# Design review: a nanobody against a transferrin-binding protein B barrel domain

The starting design is a 119-residue nanobody modelled against the beta strands of a bacterial transferrin-binding protein B C-lobe/N-lobe beta barrel domain-containing protein. All structures and binding effects described here are computed, not measured.

Target sequence: MKQFITIMLAILLCCGCSGGSEFVAETGPFNGGFTNENGESIGAFSFTVINNVLQGTGVINHNGDNITVTISAALSGKVINGQVNNSTFGAGPLWGTFDNVSYAEGGFTFTGNAGVATTTGTWSAAIP

Starting design: QVKLQESGGGLVQPGGSLRLSCASSVPISSFFRMGWYRQAPGKQRELVAGISVFGYTFYADSVKGRFTISRDDAKNTVFLQMNSLTTEDTAVYYCNARQRRGGSSIDYWGQGTQVTVSS

Predicted starting complex, target first:
């Protein structure tokens, strides 16, 4: 049984095409990792890209706990705007860019639902 | 202060191989990615290959299958193995490293090493 759930982003998907060159990322899967501000690995994830929608799952160590997160984003050209989310434990923005069709990198934050602690870091991902 | 030193460039015949090295004055685990760029005369600098701190690699289409990037954290060095070279690979090759600095990033560049593929 494979039922891909419609992405639940409240963000607007921009499809302003005017006939210029278009960036089309590889579908994936992309594998990647999260690092904290000290450069330490704090998690891993994977995602796919379909119709300029990035969706995936992973794990972030936040405040000592390994939290399963969903990753969802909209692409506008090479630009990535989205979030990491766990409805029970927290959420935060994820942003970045594709350097080429098979590699992306950027930053993220994850703030616990109590609002007390925030994990900030970077991410990178590539097709194996 | 961060310094990157390239080595391994030179003159080689078409179909030959070269291995470039980029030694870092600091642990390469401090960069969230490193890579190689090249610039041929009259052209813009272009990405050749990169490797993330996690060991994930990526390549320009023109070199995929012929070039291999790798890292050795113990030696603070990134390598580019270049096989099946053609004259179109002639360029100055630059090592790049990217580091998080506050809410943004900073790039470091080496001085470059010349690769010349000529029959």
């Amino acid at each position: 049984m494979k039922q891909f759930i419609t992405i639940m982003l409240a963000i607007l998907l921009c499809c302003g095409c005017s006939g210029g060159s278009e960036f089309v990322a590889e579908t994936g899967p992309f594998n990647g990792g999260f690092t904290n501000e000290n450069g330490e690995s704090i998690g891993a994830f994977s995602f796919t890209v379909i119709n300029n929608v990035l969706q995936g799952t992973g794990v972030i160590n936040h405040n000592g706990d390994n939290i399963t997160v969903t990753i969802s984003a909209a692409l506008s050209g090479k630009v990535i705007n989205g979030q990491v989310n766990n409805s029970t434990f927290g959420a935060g923005p994820l942003w970045g860019t594709f350097d080429n069709v098979s590699y992306a990198e950027g930053g993220f934050t994850f703030t616990g639902n109590a609002g007390v602690a925030t994990t900030t870091g970077t991410w990178s991902a590539a097709i194996p | 202060q961060v310094k990157l030193q390239e080595s391994g460039g030179g003159l080689v015949q078409p179909g030959g191989s070269l291995r470039l090295s980029c030694a870092s004055s600091v642990p390469i685990s401090s960069f969230f990615r490193m890579g190689w760029y090249r610039q041929a005369p009259g052209k813009q600098r272009e990405l050749v290959a990169g490797i993330s701190v996690f060991g994930y690699t990526f390549y320009a289409d023109s070199v995929k299958g012929r070039f291999t990037i790798s890292r050795d954290d113990a030696k603070n060095t990134v390598f580019l193995q270049m096989n099946s070279l053609t004259t179109e690979d002639t360029a100055v090759y630059y090592c790049n490293a990217r580091q998080r600095r506050g809410g943004s990033s900073i790039d470091y560049w080496g001085q470059g090493t010349q690769v010349t593929v000529s029959s």

Numbering runs sequentially along each chain and follows no antibody scheme. In the binder's CDR2, Phe54 and Tyr56 lie over the target strand from Asn31 to Thr35, while Phe58 meets target Tyr103. Arg33 of CDR1 and Arg98 of CDR3 face the target's acidic pair, Asp99 and Glu105. Binder Arg100 hydrogen-bonds to the backbone of target Gly106 and rests against Thr122.

## Round 1: Arg101 to Leu

Arg101, in CDR3, has no lasting contact with the target. With Leu in its place, the binder is predicted to match the incumbent, the best design so far. Leu101 finds no steady partner either, which probably explains the tie, and the starting design stays.

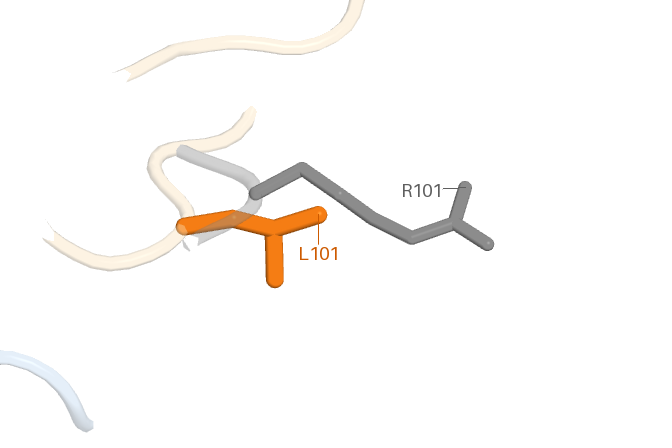
Arg101 to Leu, with the old side chain gray and the new one orange; target residues, blue in other close-ups, are too distant to appear. Dashes in these pictures mark polar contacts in a single prediction; the discussion ignores those that don't recur across predictions.

## Round 2: Phe58 to Ile

Binder Phe58 rests against target Tyr103. After mutation to Ile, the binder is predicted to hold on more loosely than the incumbent. No reliable pose emerges, but a branched aliphatic group may be a poor substitute for ring-to-ring contact.

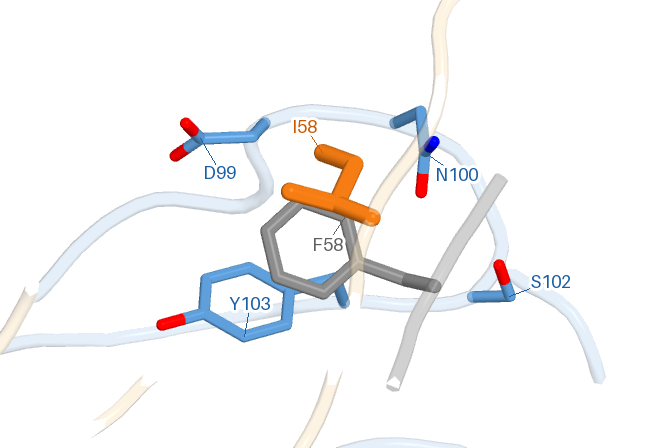
Phe58 to Ile beside target Asp99, Asn100, Ser102 and Tyr103.

## Round 3: Phe32 to Tyr and Arg33 to Phe

Both CDR1 residues touch target Glu105, and Arg33 forms salt bridges with it and Asp99. If given Tyr32 and Phe33, the binder is expected to bind less strongly. Its placement is uncertain. Losing a positive charge beside two carboxylates is a plausible cause, though the mutations' effects cannot be separated.

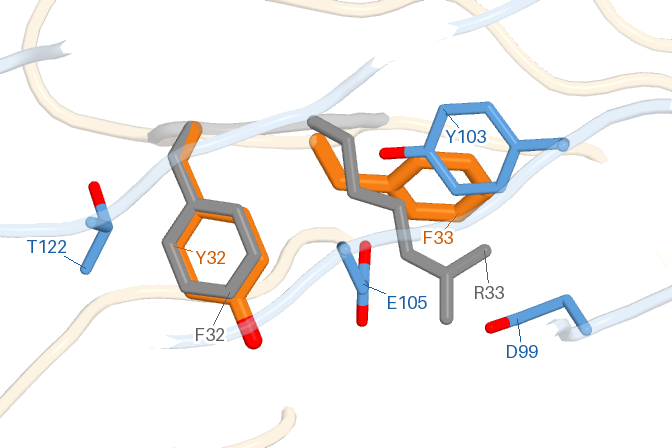
Phe32 to Tyr and Arg33 to Phe, laid onto the earlier pose, with target Asp99, Tyr103, Glu105 and Thr122.

## Round 4: Phe54 to Trp

Binder Phe54, which covers target Gly33, Phe34, Thr35 and Ser41, becomes Trp. The predicted grip loosens. The new contacts are unresolved, but the larger indole may not fit where a phenyl ring does.

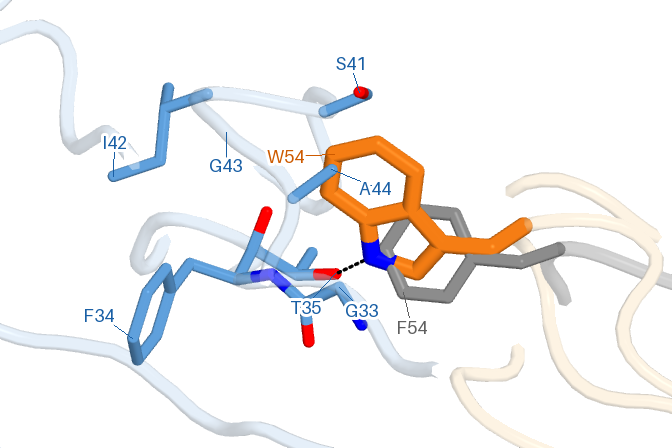
Phe54 to Trp among target Gly33 to Thr35 and Ser41 to Ala44.

## Round 5: Arg98 to Lys

Binder Arg98 forms a salt bridge with target Glu105. If Lys is substituted, the binder is predicted to bind worse, and it has no dependable pose. Since the charge is preserved, arginine's reach or its forked hydrogen-bonding group may be what matters.

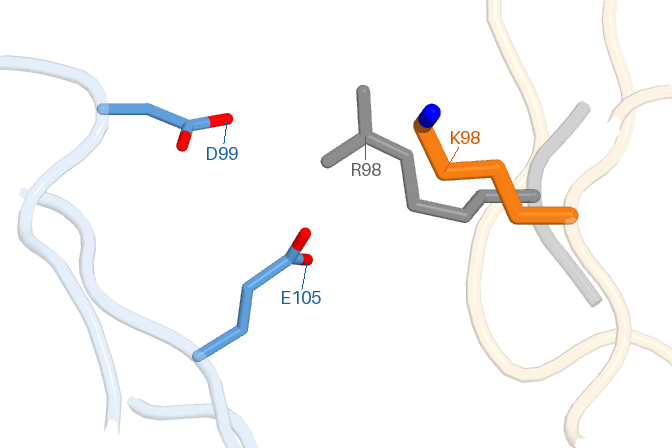
Arg98 to Lys near target Asp99 and Glu105.

## Round 6: Phe58 to Ala

This mutation removes the binder ring that meets target Tyr103. With Ala58 in place, the binder underperforms the incumbent in the prediction and cannot be placed with confidence. Together with the Ile result, this suggests that the site needs a broad aromatic face.

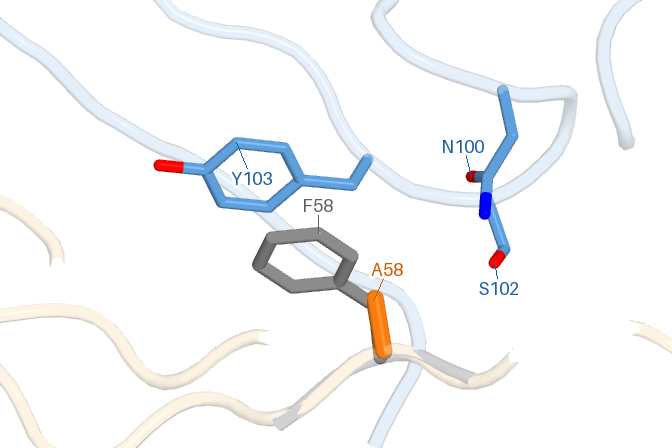
Phe58 to Ala, laid onto the earlier pose, with target Asn100, Ser102 and Tyr103.

## Round 7: Phe54 to Thr

Binder Phe54 lies across the target strand around Gly33. After mutation to Thr, the modelled hold is looser than the incumbent's, with no clear binding geometry. Glycine leaves the backbone exposed, and a short polar side chain probably covers it less well than a ring.

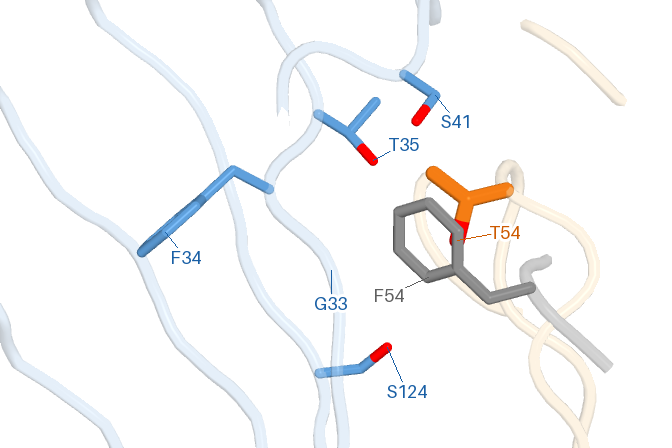
Phe54 to Thr with target Gly33, Phe34, Thr35, Ser41 and Ser124.

## Round 8: Phe54 to Tyr

Tyr adds only a hydroxyl to the ring covering target Gly33 to Thr35. Edited this way, the binder is expected to bind less strongly. No trustworthy pose shows why, but the hydroxyl may crowd the site or be buried without a partner.

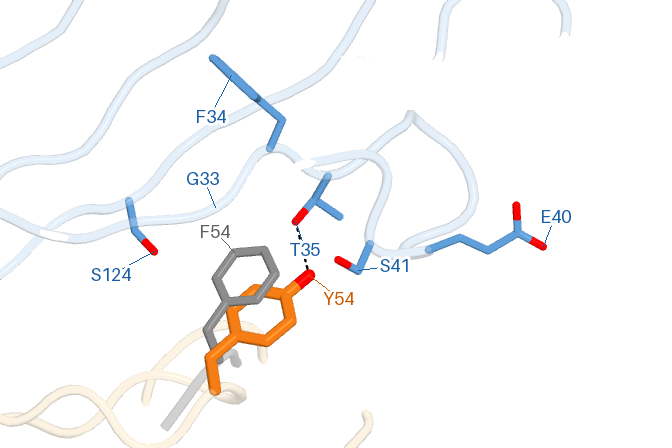
Phe54 to Tyr with target Gly33 to Thr35, Glu40, Ser41 and Ser124.

## Round 9: Val53 to Ile

Val53, a CDR2 residue that just grazes target Thr35, becomes Ile. The predicted grip is about the same, so the mutation is not kept. Ile53 only brushes target Gly39, and trading one marginal contact for another probably changes little.

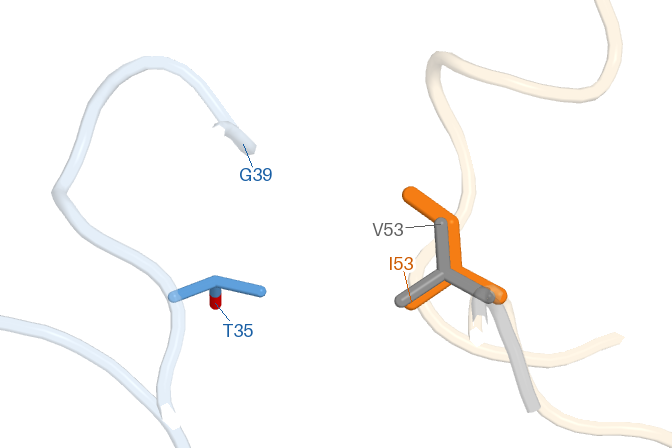
Val53 to Ile near target Thr35 and Gly39.

## Round 10: Tyr56 to Ser

Binder Tyr56 lies on target Asn31 and Gly32. If it becomes Ser, the binder is predicted to bind worse. The pose is uncertain, but Ser keeps a hydroxyl while giving up the ring and its reach, so lost coverage of the strand is a likely cost.

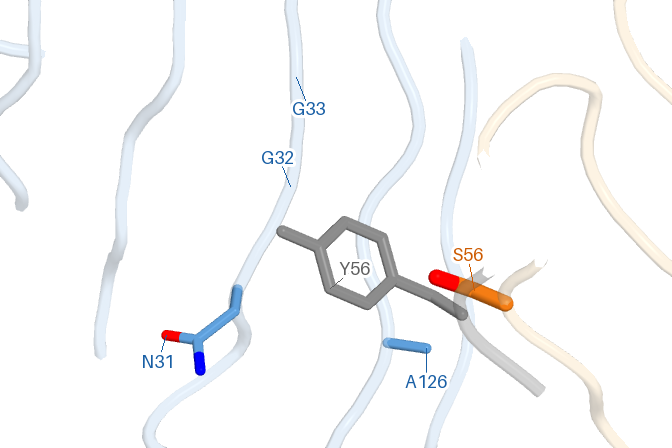
Tyr56 to Ser with target Asn31, Gly32, Gly33 and Ala126.

## Round 11: Tyr56 to Thr

The same ring over target Asn31 and Gly32 gives way to a short, branched side chain. With Thr56 in place, the binder is computed to underperform the incumbent. It settles into no convincing pose, and the extra methyl relative to Ser apparently cannot replace a flat surface.

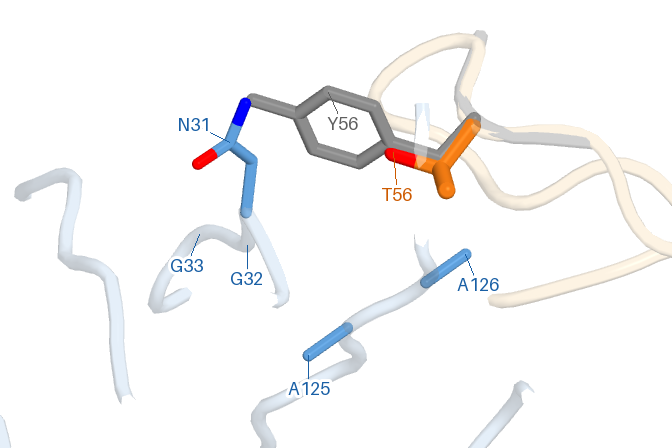
Tyr56 to Thr, laid onto the earlier pose, with target Asn31 to Gly33, Ala125 and Ala126.

## Round 12: Arg33 to Met

Binder Arg33 pairs with target Asp99 and Glu105. After mutation to Met, the binder is predicted to hold on more loosely than the incumbent, still the starting design. Its contacts cannot be assigned, but Met is long and uncharged, which points to the missing salt bridges.

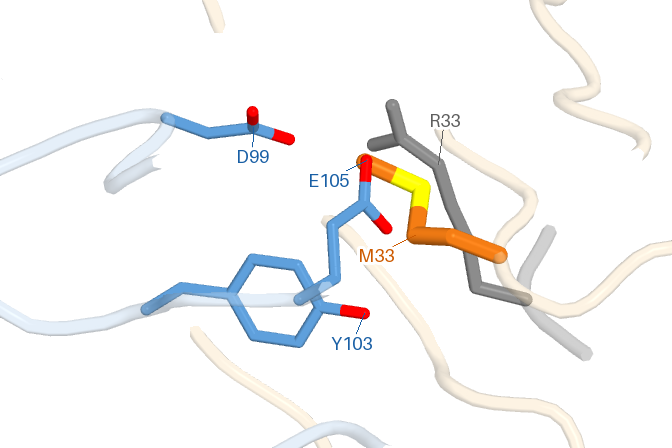
Arg33 to Met facing target Asp99, Tyr103 and Glu105.

## Round 13: Arg33 to Lys

Here the arginine bridging target Asp99 and Glu105 gives way to a shorter cation. With this mutation, the binder is expected to bind more strongly, and it becomes the incumbent.

Lys33 keeps the salt bridge to Asp99, releases Glu105 and leans on target Tyr103. Elsewhere, binder Phe32 gains target Trp123 and Ser124, and binder Phe58 gains target Ala126, while binder Phe54 loses target Ser41. Lysine may let the loops seat better while still supplying the charge that Met and Phe lack.

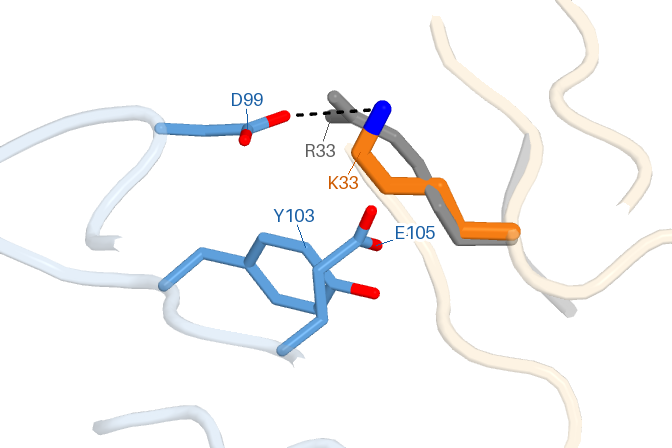
Arg33 to Lys, with the old binder laid onto the new pose, beside target Asp99, Tyr103 and Glu105.

## Round 14: Ser52 to Thr and Arg101 to Leu

Ser52 in CDR2 skims target Tyr103 and Ser124, while binder Arg101 has no steady partner. They become Thr and Leu, respectively. The predicted grip tightens, and both mutations carry forward.

Thr52 now sits against Tyr103, whereas Leu101 remains unengaged. Leu101 alone was neutral in the starting design, so threonine's added methyl is a plausible explanation, though Thr52 is not tested alone.

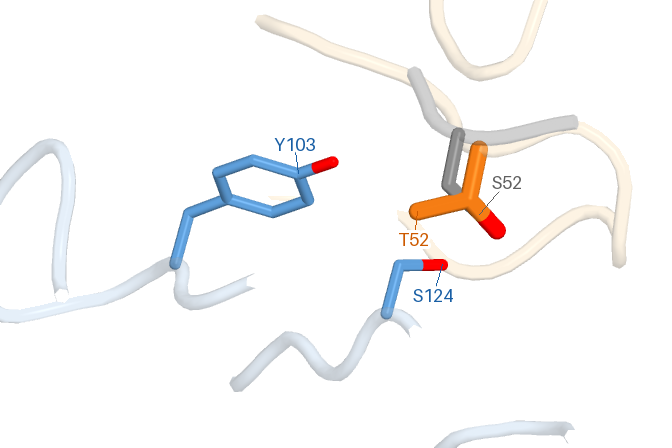
Ser52 to Thr beside target Tyr103 and Ser124.

## Round 15: Thr52 to Met and Arg100 to His

In the incumbent, Thr52 contacts target Tyr103, and Arg100 pairs with target Glu105 while touching Thr122. If Met52 and His100 are introduced, the binder is predicted to bind far worse. No credible pose remains. Met may be too long, and the shorter, mostly neutral His may lose the salt bridge; either or both could be responsible.

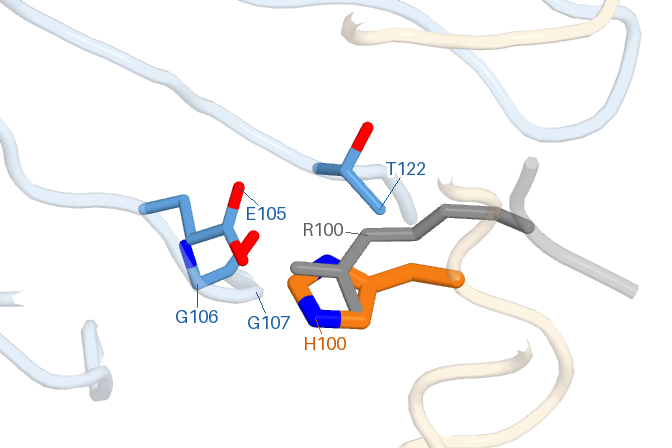
Arg100 to His with target Glu105, Gly106, Gly107 and Thr122.

## Round 16: Phe31 to Leu

Phe31, in CDR1, makes no persistent contact with the target. With Leu in its place, the binder is predicted to outperform the incumbent and replaces it. Leu31 has no steady partner either, so the contacts do not explain the gain.

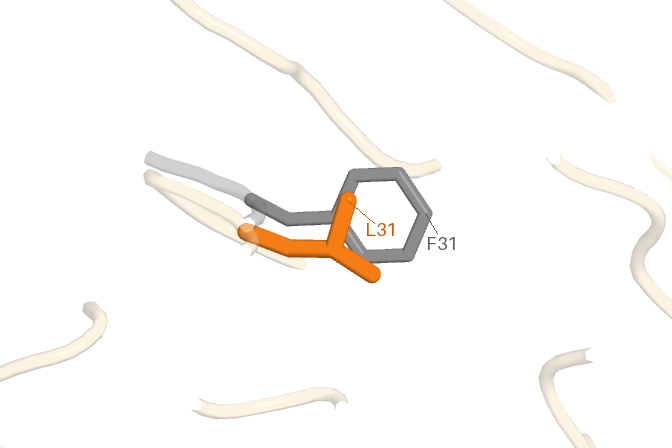
Phe31 to Leu, with no target residue near enough to draw.

## Round 17: Tyr56 to Arg

Binder Tyr56 still covers target Asn31 and Gly32. After mutation to Arg, the modelled hold is far looser than the incumbent's, and the pose is unreliable. Long Arg and short Ser and Thr all lack an aromatic ring, suggesting that shape matters more here than reach alone.

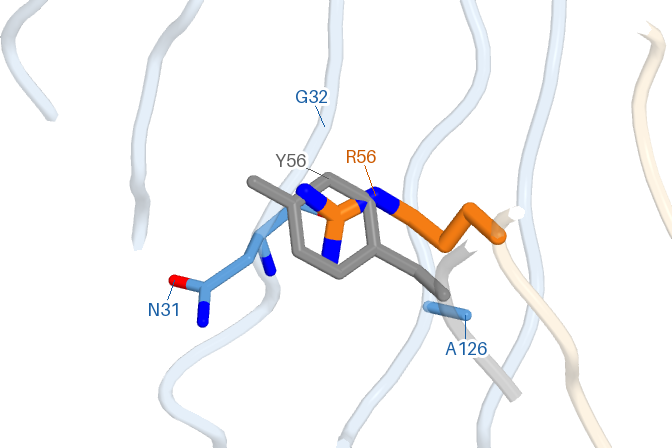
Tyr56 to Arg near target Asn31, Gly32 and Ala126.

## Round 18: Lys33 to Arg and Val53 to Phe

Binder Lys33 engages target Asp99 and Tyr103, while binder Val53 now has no steady contact. If given Arg33 and Phe53, the binder is expected to bind less strongly, so neither is kept.

Arg33 regains the bridge to target Glu105 while keeping Asp99 and Tyr103, and Phe53 reaches target Thr35 and Ser41. These added contacts do not explain the decline. It agrees with the earlier preference for Lys33, but Phe53 may also contribute.

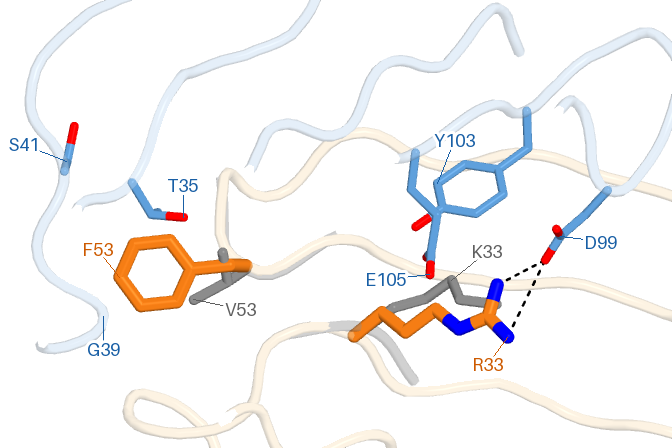
Lys33 to Arg and Val53 to Phe with target Thr35, Gly39, Ser41, Asp99, Tyr103 and Glu105.

## The final design: Leu31, Lys33, Thr52 and Leu101

The best design is the incumbent from round 16, predicted to bind far better than the start. It carries Phe31 to Leu, Arg33 to Lys, Ser52 to Thr and Arg101 to Leu.

Final design: QVKLQESGGGLVQPGGSLRLSCASSVPISSLFKMGWYRQAPGKQRELVAGITVFGYTFYADSVKGRFTISRDDAKNTVFLQMNSLTTEDTAVYYCNARQRLGGSSIDYWGQGTQVTVSS

Its interface is modelled with confidence. Beyond the positions tested, binder Tyr59 touches target Pro128, and framework Lys64 forms a salt bridge with target Glu26, although binder Asp61 puts a like charge near that glutamate.

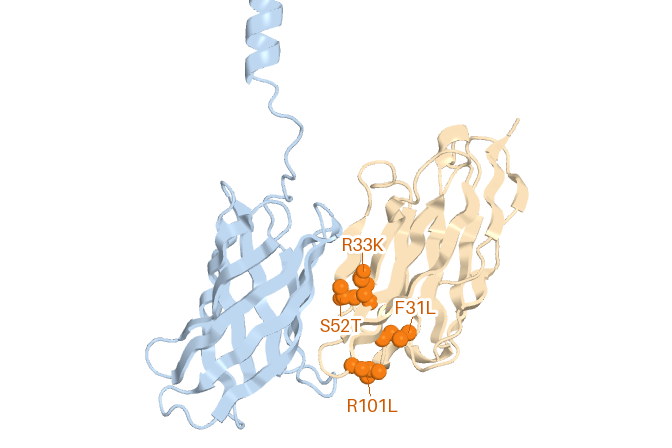
The final complex, with the target pale blue, the binder pale orange and the mutated side chains as orange spheres.

## What this target wants

The predictions favor aromatic rings in CDR2: Phe54 and Tyr56 over the target strand containing Gly32 and Gly33, and Phe58 against target Tyr103, with a compact Thr52 alongside. In CDR1, Phe32 spreads across target Glu105 and Thr122 to Ser124.

They also favor specific cations facing target Asp99 and Glu105: Lys at binder position 33 and Arg at 98. Arg100 is probably worth keeping, although it is changed only in a double mutation. Leu is preferred to Phe at binder position 31 for no visible reason, and position 101 accepts Arg or Leu.

The predictions argue against replacing the rings at binder positions 54, 56 and 58 with nonaromatic groups, enlarging Phe54 even by a hydroxyl, or removing the charge at position 33. Extra contacts alone do not guarantee better predicted binding.